The starting design is a helical, 70-residue minibinder modelled against a bacterial peptide-methionine (R)-S-oxide reductase. Nothing here is measured in a lab: structures and outcomes alike are computed.

Target sequence: MTHQKRRQTLKNIALATGALAVSRFSPALAGLPSPHQEQTSMPPLREDNNPTPPVTLSEAEWKARLTPGQFDVLRNHGTEPAFTGPNWNTKAEGTYHCAGCGLSVFSSQTKYESGTGWPSFYDPIDKSHIGTSTDWKLFYPRTEVHCARCRGHLGHVFKDGPKPTGLRYCLNGTALTFIPAGS

Starting design: QVEEIELTLQFMLSVLEEAGNPEAVKLVRKMIRLFRRKKRETGDEEEMERYIPKLLSLYDMELDYILNKQ

The predicted pose of the binder on its target:
Amino acid sequence: MTHQKRRQTLKNIALATGALAVSRFSPALAGLPSPHQEQTSMPPLREDNNPTPPVTLSEAEWKARLTPGQFDVLRNHGTEPAFTGPNWNTKAEGTYHCAGCGLSVFSSQTKYESGTGWPSFYDPIDKSHIGTSTDWKLFYPRTEVHCARCRGHLGHVFKDGPKPTGLRYCLNGTALTFIPAGS
Amino acid sequence: QVEEIELTLQFMLSVLEEAGNPEAVKLVRKMIRLFRRKKRETGDEEEMERYIPKLLSLYDMELDYILNKQ
């Protein structure tokens, strides 16, 4: 099965669920808040857009600030299902900020359609606004990507991306807040 | 190497079978089938080496999702 056919199938399921008030075909979605439950637009923890000094909150403070989905991704290294999180297919101009602390991390200028079902970028807005670590969770090394300021987990970076960088920053939309240009 | 990646996928499969995670087992089995099919179809080791990262990264985030479900 091609990646495009698998992606199209997942899109159709999400649209059908969103169009029906109580989906007779998706009881799992009826048992949870909608997966498109809007990203909660919390005010930034800090008004400046500087990665330093870092932000440190307790687990309880993060839980009070974040939705359960945001907490799972940003603090527990969770991953949202493909084609279900916010902004995987957003094409509008603007900036993507860490949903934890509000630091800008990616720009629409480097966003592209990767076909994966996660928002994908070929470069961060500023390299100093993200950090990386080596992750062995899948029994081979991967490069994990996090917000440099609050260390919230965003996703991973791969070397199968487009020019000019050859990189694909594959991120959880739930970990990001999109600020449209001109807002 | 190509052979090392196949062994890594088989090791991952055995760990996931022991853990009793059928969703992950199904996905890794699909990855192994796709890997072996591409290996049979190409006589070019360079093409296979280019393919391996694409295969791994294609399912990488989906495996994260499956493994992190509560």

On the binder's first helix, Phe11, Met12 and Val15 gather around the target's Leu138–Tyr140 loop. Its third helix sets Met61 against target Thr79, Trp118, Phe158 and Cys170, while Asp60 and Asp64 form salt bridges with target Arg142. Below, residues numbered above 70 belong to the target and the rest to the binder. Each candidate is compared with the parent, the best design so far.

## Candidate 1

Does F11W/M61E/Y65Q tend to improve or spoil binding?

Prediction: It tends to spoil it. No reliable pose emerges. In the parent, Phe11 rests on Phe139, Met61 fills a largely hydrophobic patch, and Tyr65 lies along Thr79–Pro81. Burying a charge at 61 is plausibly costly, but any of the three could be responsible.

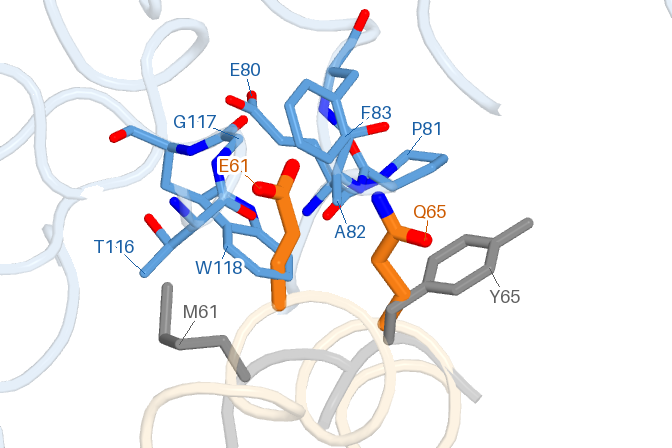
M61E and Y65Q laid onto the parent's pose near Glu80, Pro81 and Trp118, with old side chains gray, new ones orange and target residues blue. In every panel, a dashed line is a polar contact in that particular model; a bond that most other predictions lack is treated as absent in the text.

## Candidate 2

Does the L56R variant lose affinity?

Prediction: Yes, affinity is expected to drop. Leu56, on the third helix, leans against the target's Tyr140. With arginine there, the complex cannot be modelled confidently, so this parent seems to accommodate the longer, charged side chain poorly.

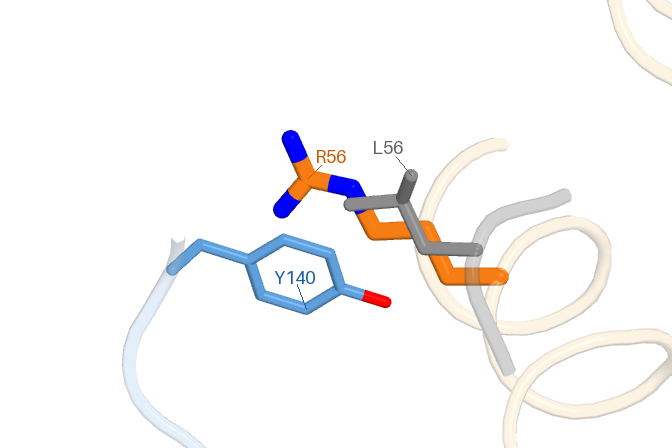
L56R beside the target's Tyr140.

## Candidate 3

What happens to binding with T8L?

Prediction: It is roughly unchanged. Thr8, on the first helix, only grazes Phe139 and Tyr140, whereas leucine packs against both. The pose shifts, however, and Met12 loses Leu138, perhaps cancelling the gain. The parent stays.

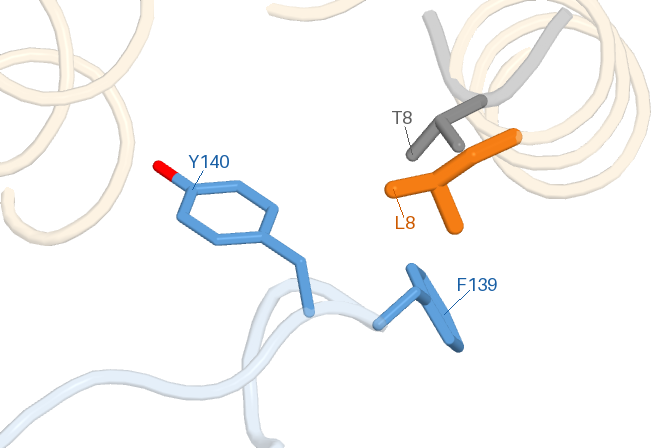
T8L next to the target's Phe139 and Tyr140.

## Candidate 4

How does E4R/T8L affect the favourability of binding?

Prediction: It is essentially unaffected. Leu8 again meets both aromatic rings, while position 4 makes no lasting target contact with either charge. Neither mutation is kept.

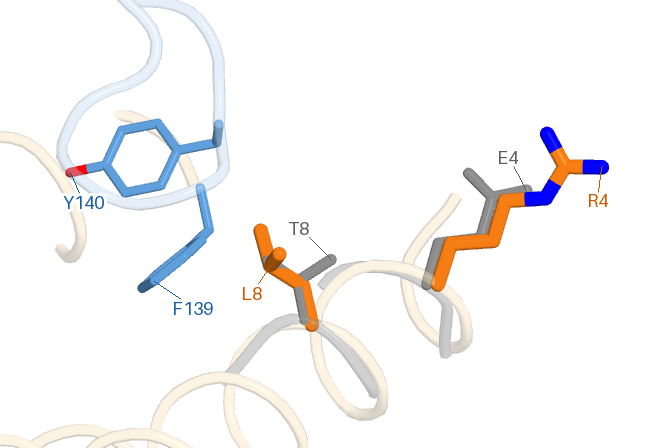
E4R and T8L, with the target's Phe139 and Tyr140.

## Candidate 5

Is S57M/D60E/Y65Q beneficial, detrimental or neutral?

Prediction: Detrimental. The variant has no dependable pose. The parent's Ser57 hydrogen-bonds to Asp160 and Arg168, and Asp60 to Tyr140. Both also touch Phe158, so longer side chains may crowd this spot, though losing the Tyr65 ring could matter too.

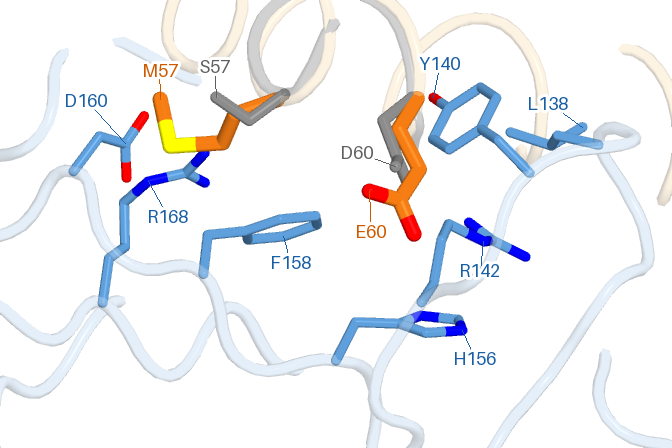
S57M and D60E laid onto the parent's pose near target Arg142, Phe158, Asp160 and Arg168.

## Candidate 6

Does K30N/Y59W/E62I bind less well than the parent?

Prediction: Yes, less well, and its placement is uncertain. Lys30, on the second helix, and Tyr59 have no regular target contacts, and Glu62 only brushes Trp118. The contacts do not explain this result.

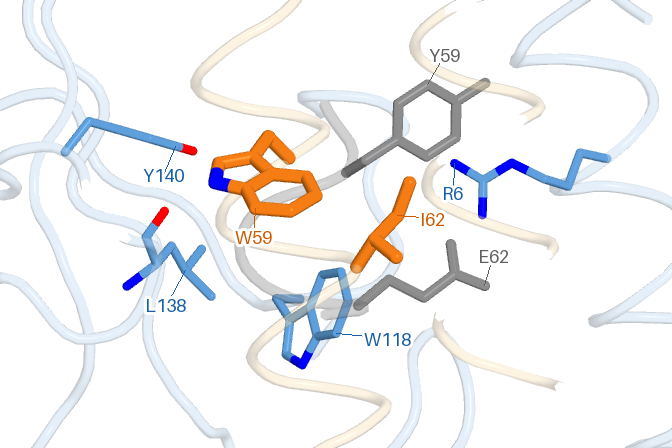
Y59W and E62I laid onto the parent's pose near target Trp118, Leu138 and Tyr140.

## Candidate 7

Would N68D tend to help or hurt binding?

Prediction: It seems to do neither. Near the end of the third helix, Asn68 hydrogen-bonds to Lys137 and the His77 backbone. Aspartate makes a salt bridge with Lys137 and switches to the Thr79 backbone, but Asp60 loses its bond to Tyr140. The trade looks even, and the parent stays.

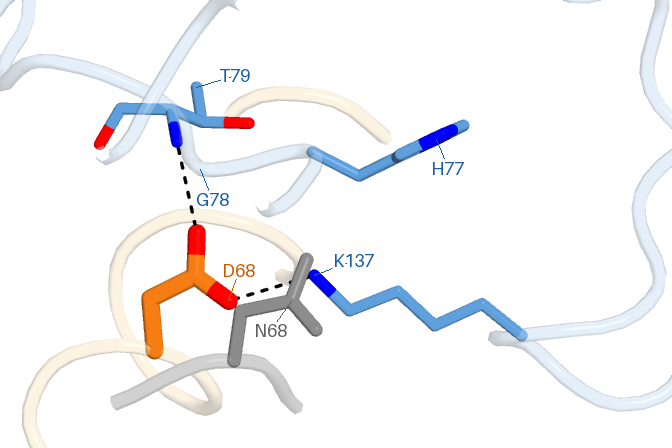
N68D among the target's His77, Thr79 and Lys137.

## Candidate 8

Does L56F/E62A/Y65M cost any affinity?

Prediction: Yes, computed affinity falls. No convincing pose is found. The mutations alter the packing of Leu56 on Tyr140 and Tyr65 on Thr79–Pro81, and shorten the peripheral Glu62. Hydrophobicity alone may not make up for a change in shape.

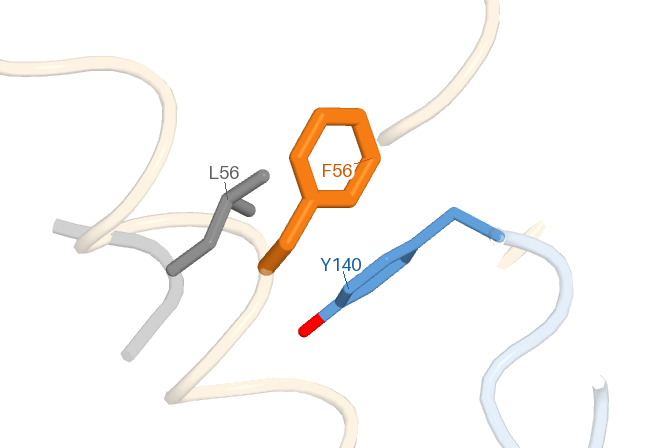
L56F laid onto the parent's pose beside target Tyr140.

## Candidate 9

What happens if we go with F11N/E62D/D64N?

Prediction: Binding gets weaker, and the pose is unresolved. Besides shortening Glu62, this removes the ring that meets Phe139 and the Asp64 charge that pairs with Lys137 and Arg142. Either loss could hurt.

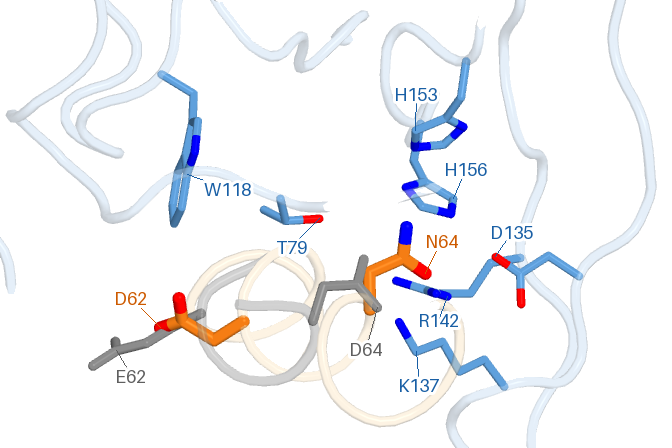
E62D and D64N laid onto the parent's pose near target Trp118, Lys137 and Arg142.

## Candidate 10

How does the favourability of binding respond to I5T/L56R/D60S?

Prediction: It goes up. Arg56 packs against Tyr140, as leucine did. Ser60 still touches Phe158, but gives up the Tyr140 bond and replaces the Arg142 salt bridge with a hydrogen bond. Leu67 now reaches Lys137, while position 5 stays off the interface.

L56R alone fared worse, so its effect appears to depend on context. Perhaps a smaller neighbour at 60 gives arginine room, though no variant separates this from I5T. All three carry forward.

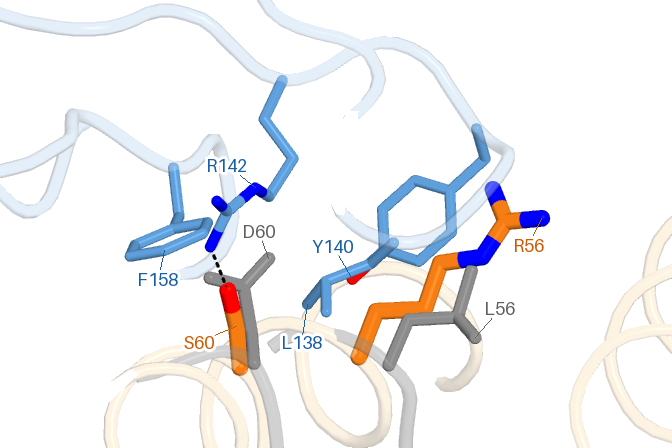
L56R and D60S with the target's Tyr140, Arg142 and Phe158.

## Candidate 11

Which label suits M12F: beneficial, detrimental or neutral?

Prediction: Beneficial. Phe12 keeps methionine's contacts with Leu138 and Phe139 but drops Tyr140. Elsewhere, Ser57 loses a hydrogen bond to Arg168, and Asn68 exchanges Lys137 for Asp72. This lone mutation earns the credit, probably because a rigid ring fits the hydrophobic loop more snugly. It joins the parent.

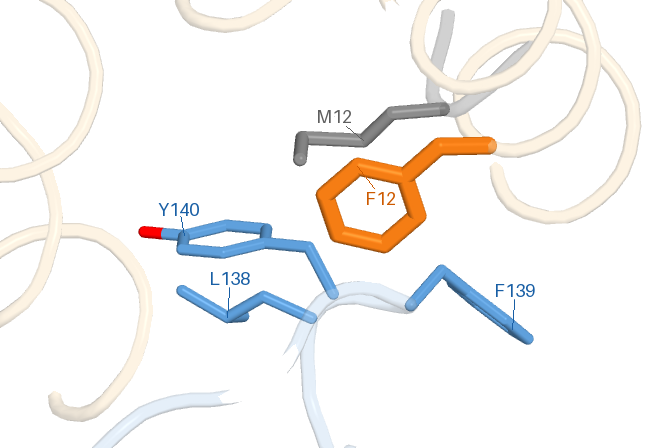
M12F against the target's Leu138, Phe139 and Tyr140.

## Candidate 12

Is E4R/S57A/L58R a poorer binder than the parent?

Prediction: No, it binds better. Ala57 packs against Asp160 where serine hydrogen-bonded, and retains both the Phe158 contact and the backbone bond to Arg168. Asn68 lets go of Asp72, and neither new arginine steadily touches the target. The hydroxyl at 57 looks dispensable, but the source of the gain is unclear. All three are kept.

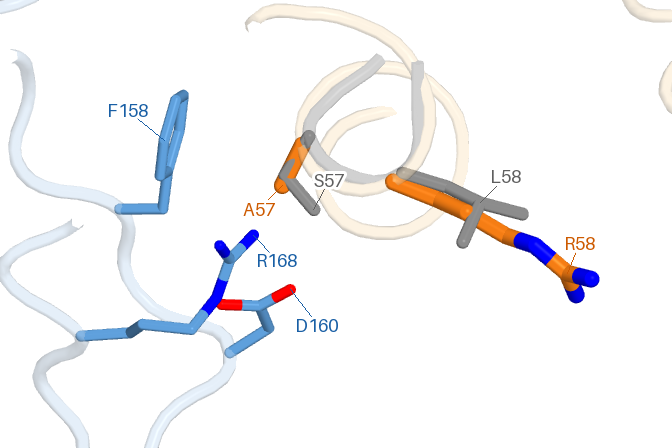
S57A and L58R, with the target's Phe158, Asp160 and Arg168.

## Candidate 13

Does F12M/S60D/M61Q tend to strengthen or spoil binding?

Prediction: It tends to spoil it badly. No trustworthy pose remains. Two mutations undo earlier changes, removing the ring by Leu138 and Phe139 and restoring the charge by Arg142. The third puts a polar amide where Met61 meets Trp118, Phe158 and Cys170. All may contribute.

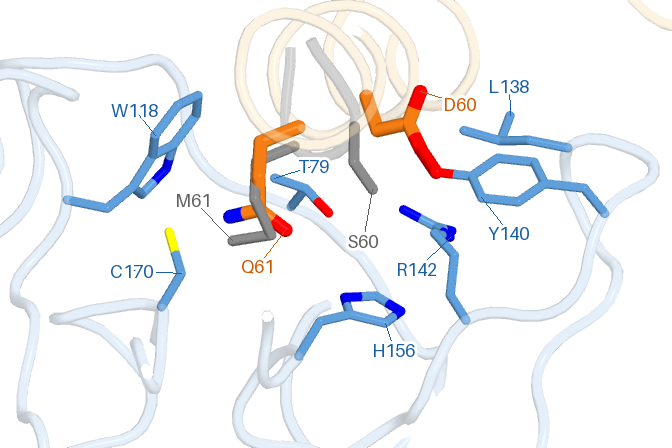
S60D and M61Q near the target's Trp118, Arg142 and Cys170.

## Candidate 14

Does the P53I/N68D variant give up affinity?

Prediction: No, its modelled affinity rises. Pro53 has no steady contact, and isoleucine only skims Lys159. Asp68 again trades asparagine's hydrogen bonds for the Thr79 backbone and a Lys137 salt bridge, while Met61 regains Thr79. N68D was neutral earlier, so the gain may come from replacing a helix proline or from the changed surroundings. Both carry forward.

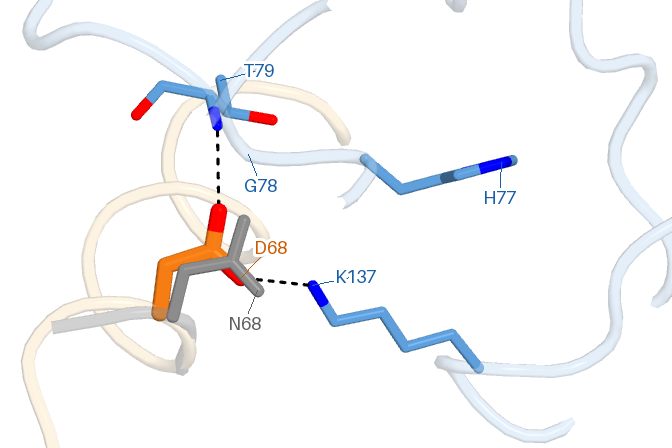
N68D with the target's His77, Thr79 and Lys137.

## Candidate 15

What becomes of binding with F12L/R56H/D68E?

Prediction: It gets much weaker. Leu12 loses Phe139 and hardly reaches Leu138. His56 touches Arg142 as well as Tyr140, and Glu68 stays by Thr79 but loses the Lys137 salt bridge. The pose shifts, separating Val15 from Phe139, Ser60 from Phe158 and Tyr65 from Thr79. Both helices seem to loosen, with no single mutation clearly to blame.

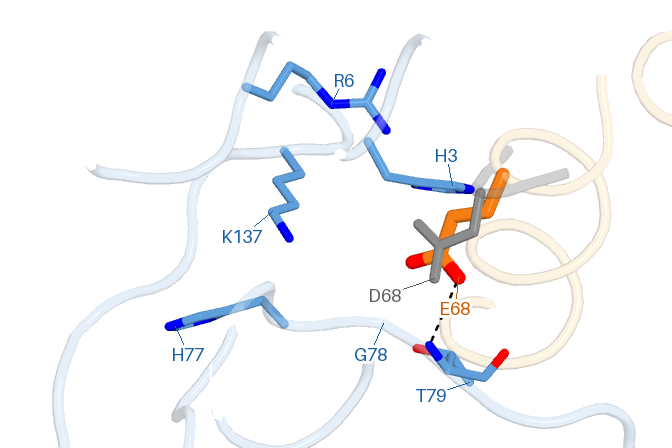
D68E near the target's Gly78, Thr79 and Lys137.

## Candidate 16

How is the favourability of binding changed by T8L/A57S?

Prediction: It goes down sharply. Thr8 packs against Phe139 in this parent, but leucine makes no lasting contact. Ser57 matches alanine's contacts without recovering its hydrogen bond to Asp160, and Arg56 gains a backbone bond to Tyr140. Lost packing or an unpaired hydroxyl might contribute, but these small changes hardly explain so large a drop.

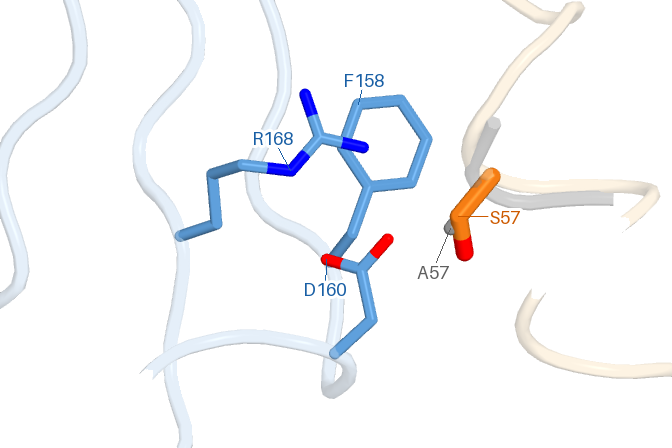
A57S among the target's Phe158, Asp160 and Arg168.

## What this target wants

The best design is candidate 14, which has a confidently modelled interface and is predicted to bind far better than the start. It carries E4R/I5T/M12F/P53I/L56R/S57A/L58R/D60S/N68D.

Final design: QVERTELTLQFFLSVLEEAGNPEAVKLVRKMIRLFRRKKRETGDEEEMERYIIKLRARYSMELDYILDKQ

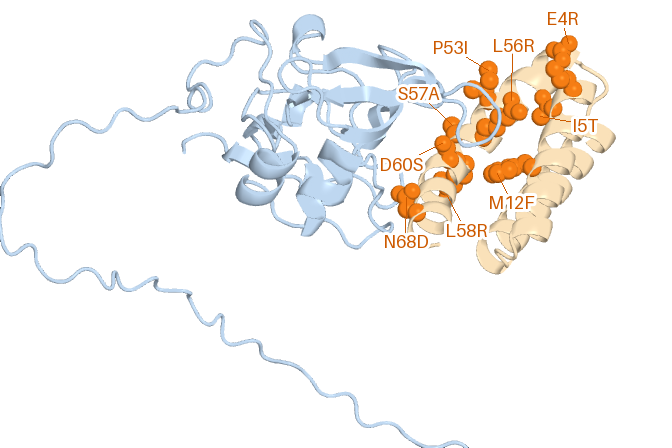
The final complex, with the target pale blue, the binder pale orange and side chains that differ from the start as orange spheres.

The predictions favor a hydrophobic cluster on the first helix, with Thr8, Phe11, Phe12 and Val15 around the target's Phe139. Phenylalanine at 12 is the only improvement traced to a single mutation.

On the third helix, they favor small residues at 57 and 60 beside Phe158, methionine at 61 against Trp118 and Cys170, and tyrosine at 65 along Thr79–Pro81. Leu63 and Leu67 pack against Leu138 and Lys137. Aspartates at 64 and 68 complement Lys137, with Asp64 also reaching Arg142. Arginine at 56 suits Tyr140 in the designs that also have Ser60.

The predictions argue against polar replacements for Met61, longer side chains at 57 and 60, removing the Asp64 charge, or replacing Phe11 or Tyr65, although these were only tried in combinations. Leucine at 8 never brings a predicted gain, even when it adds packing.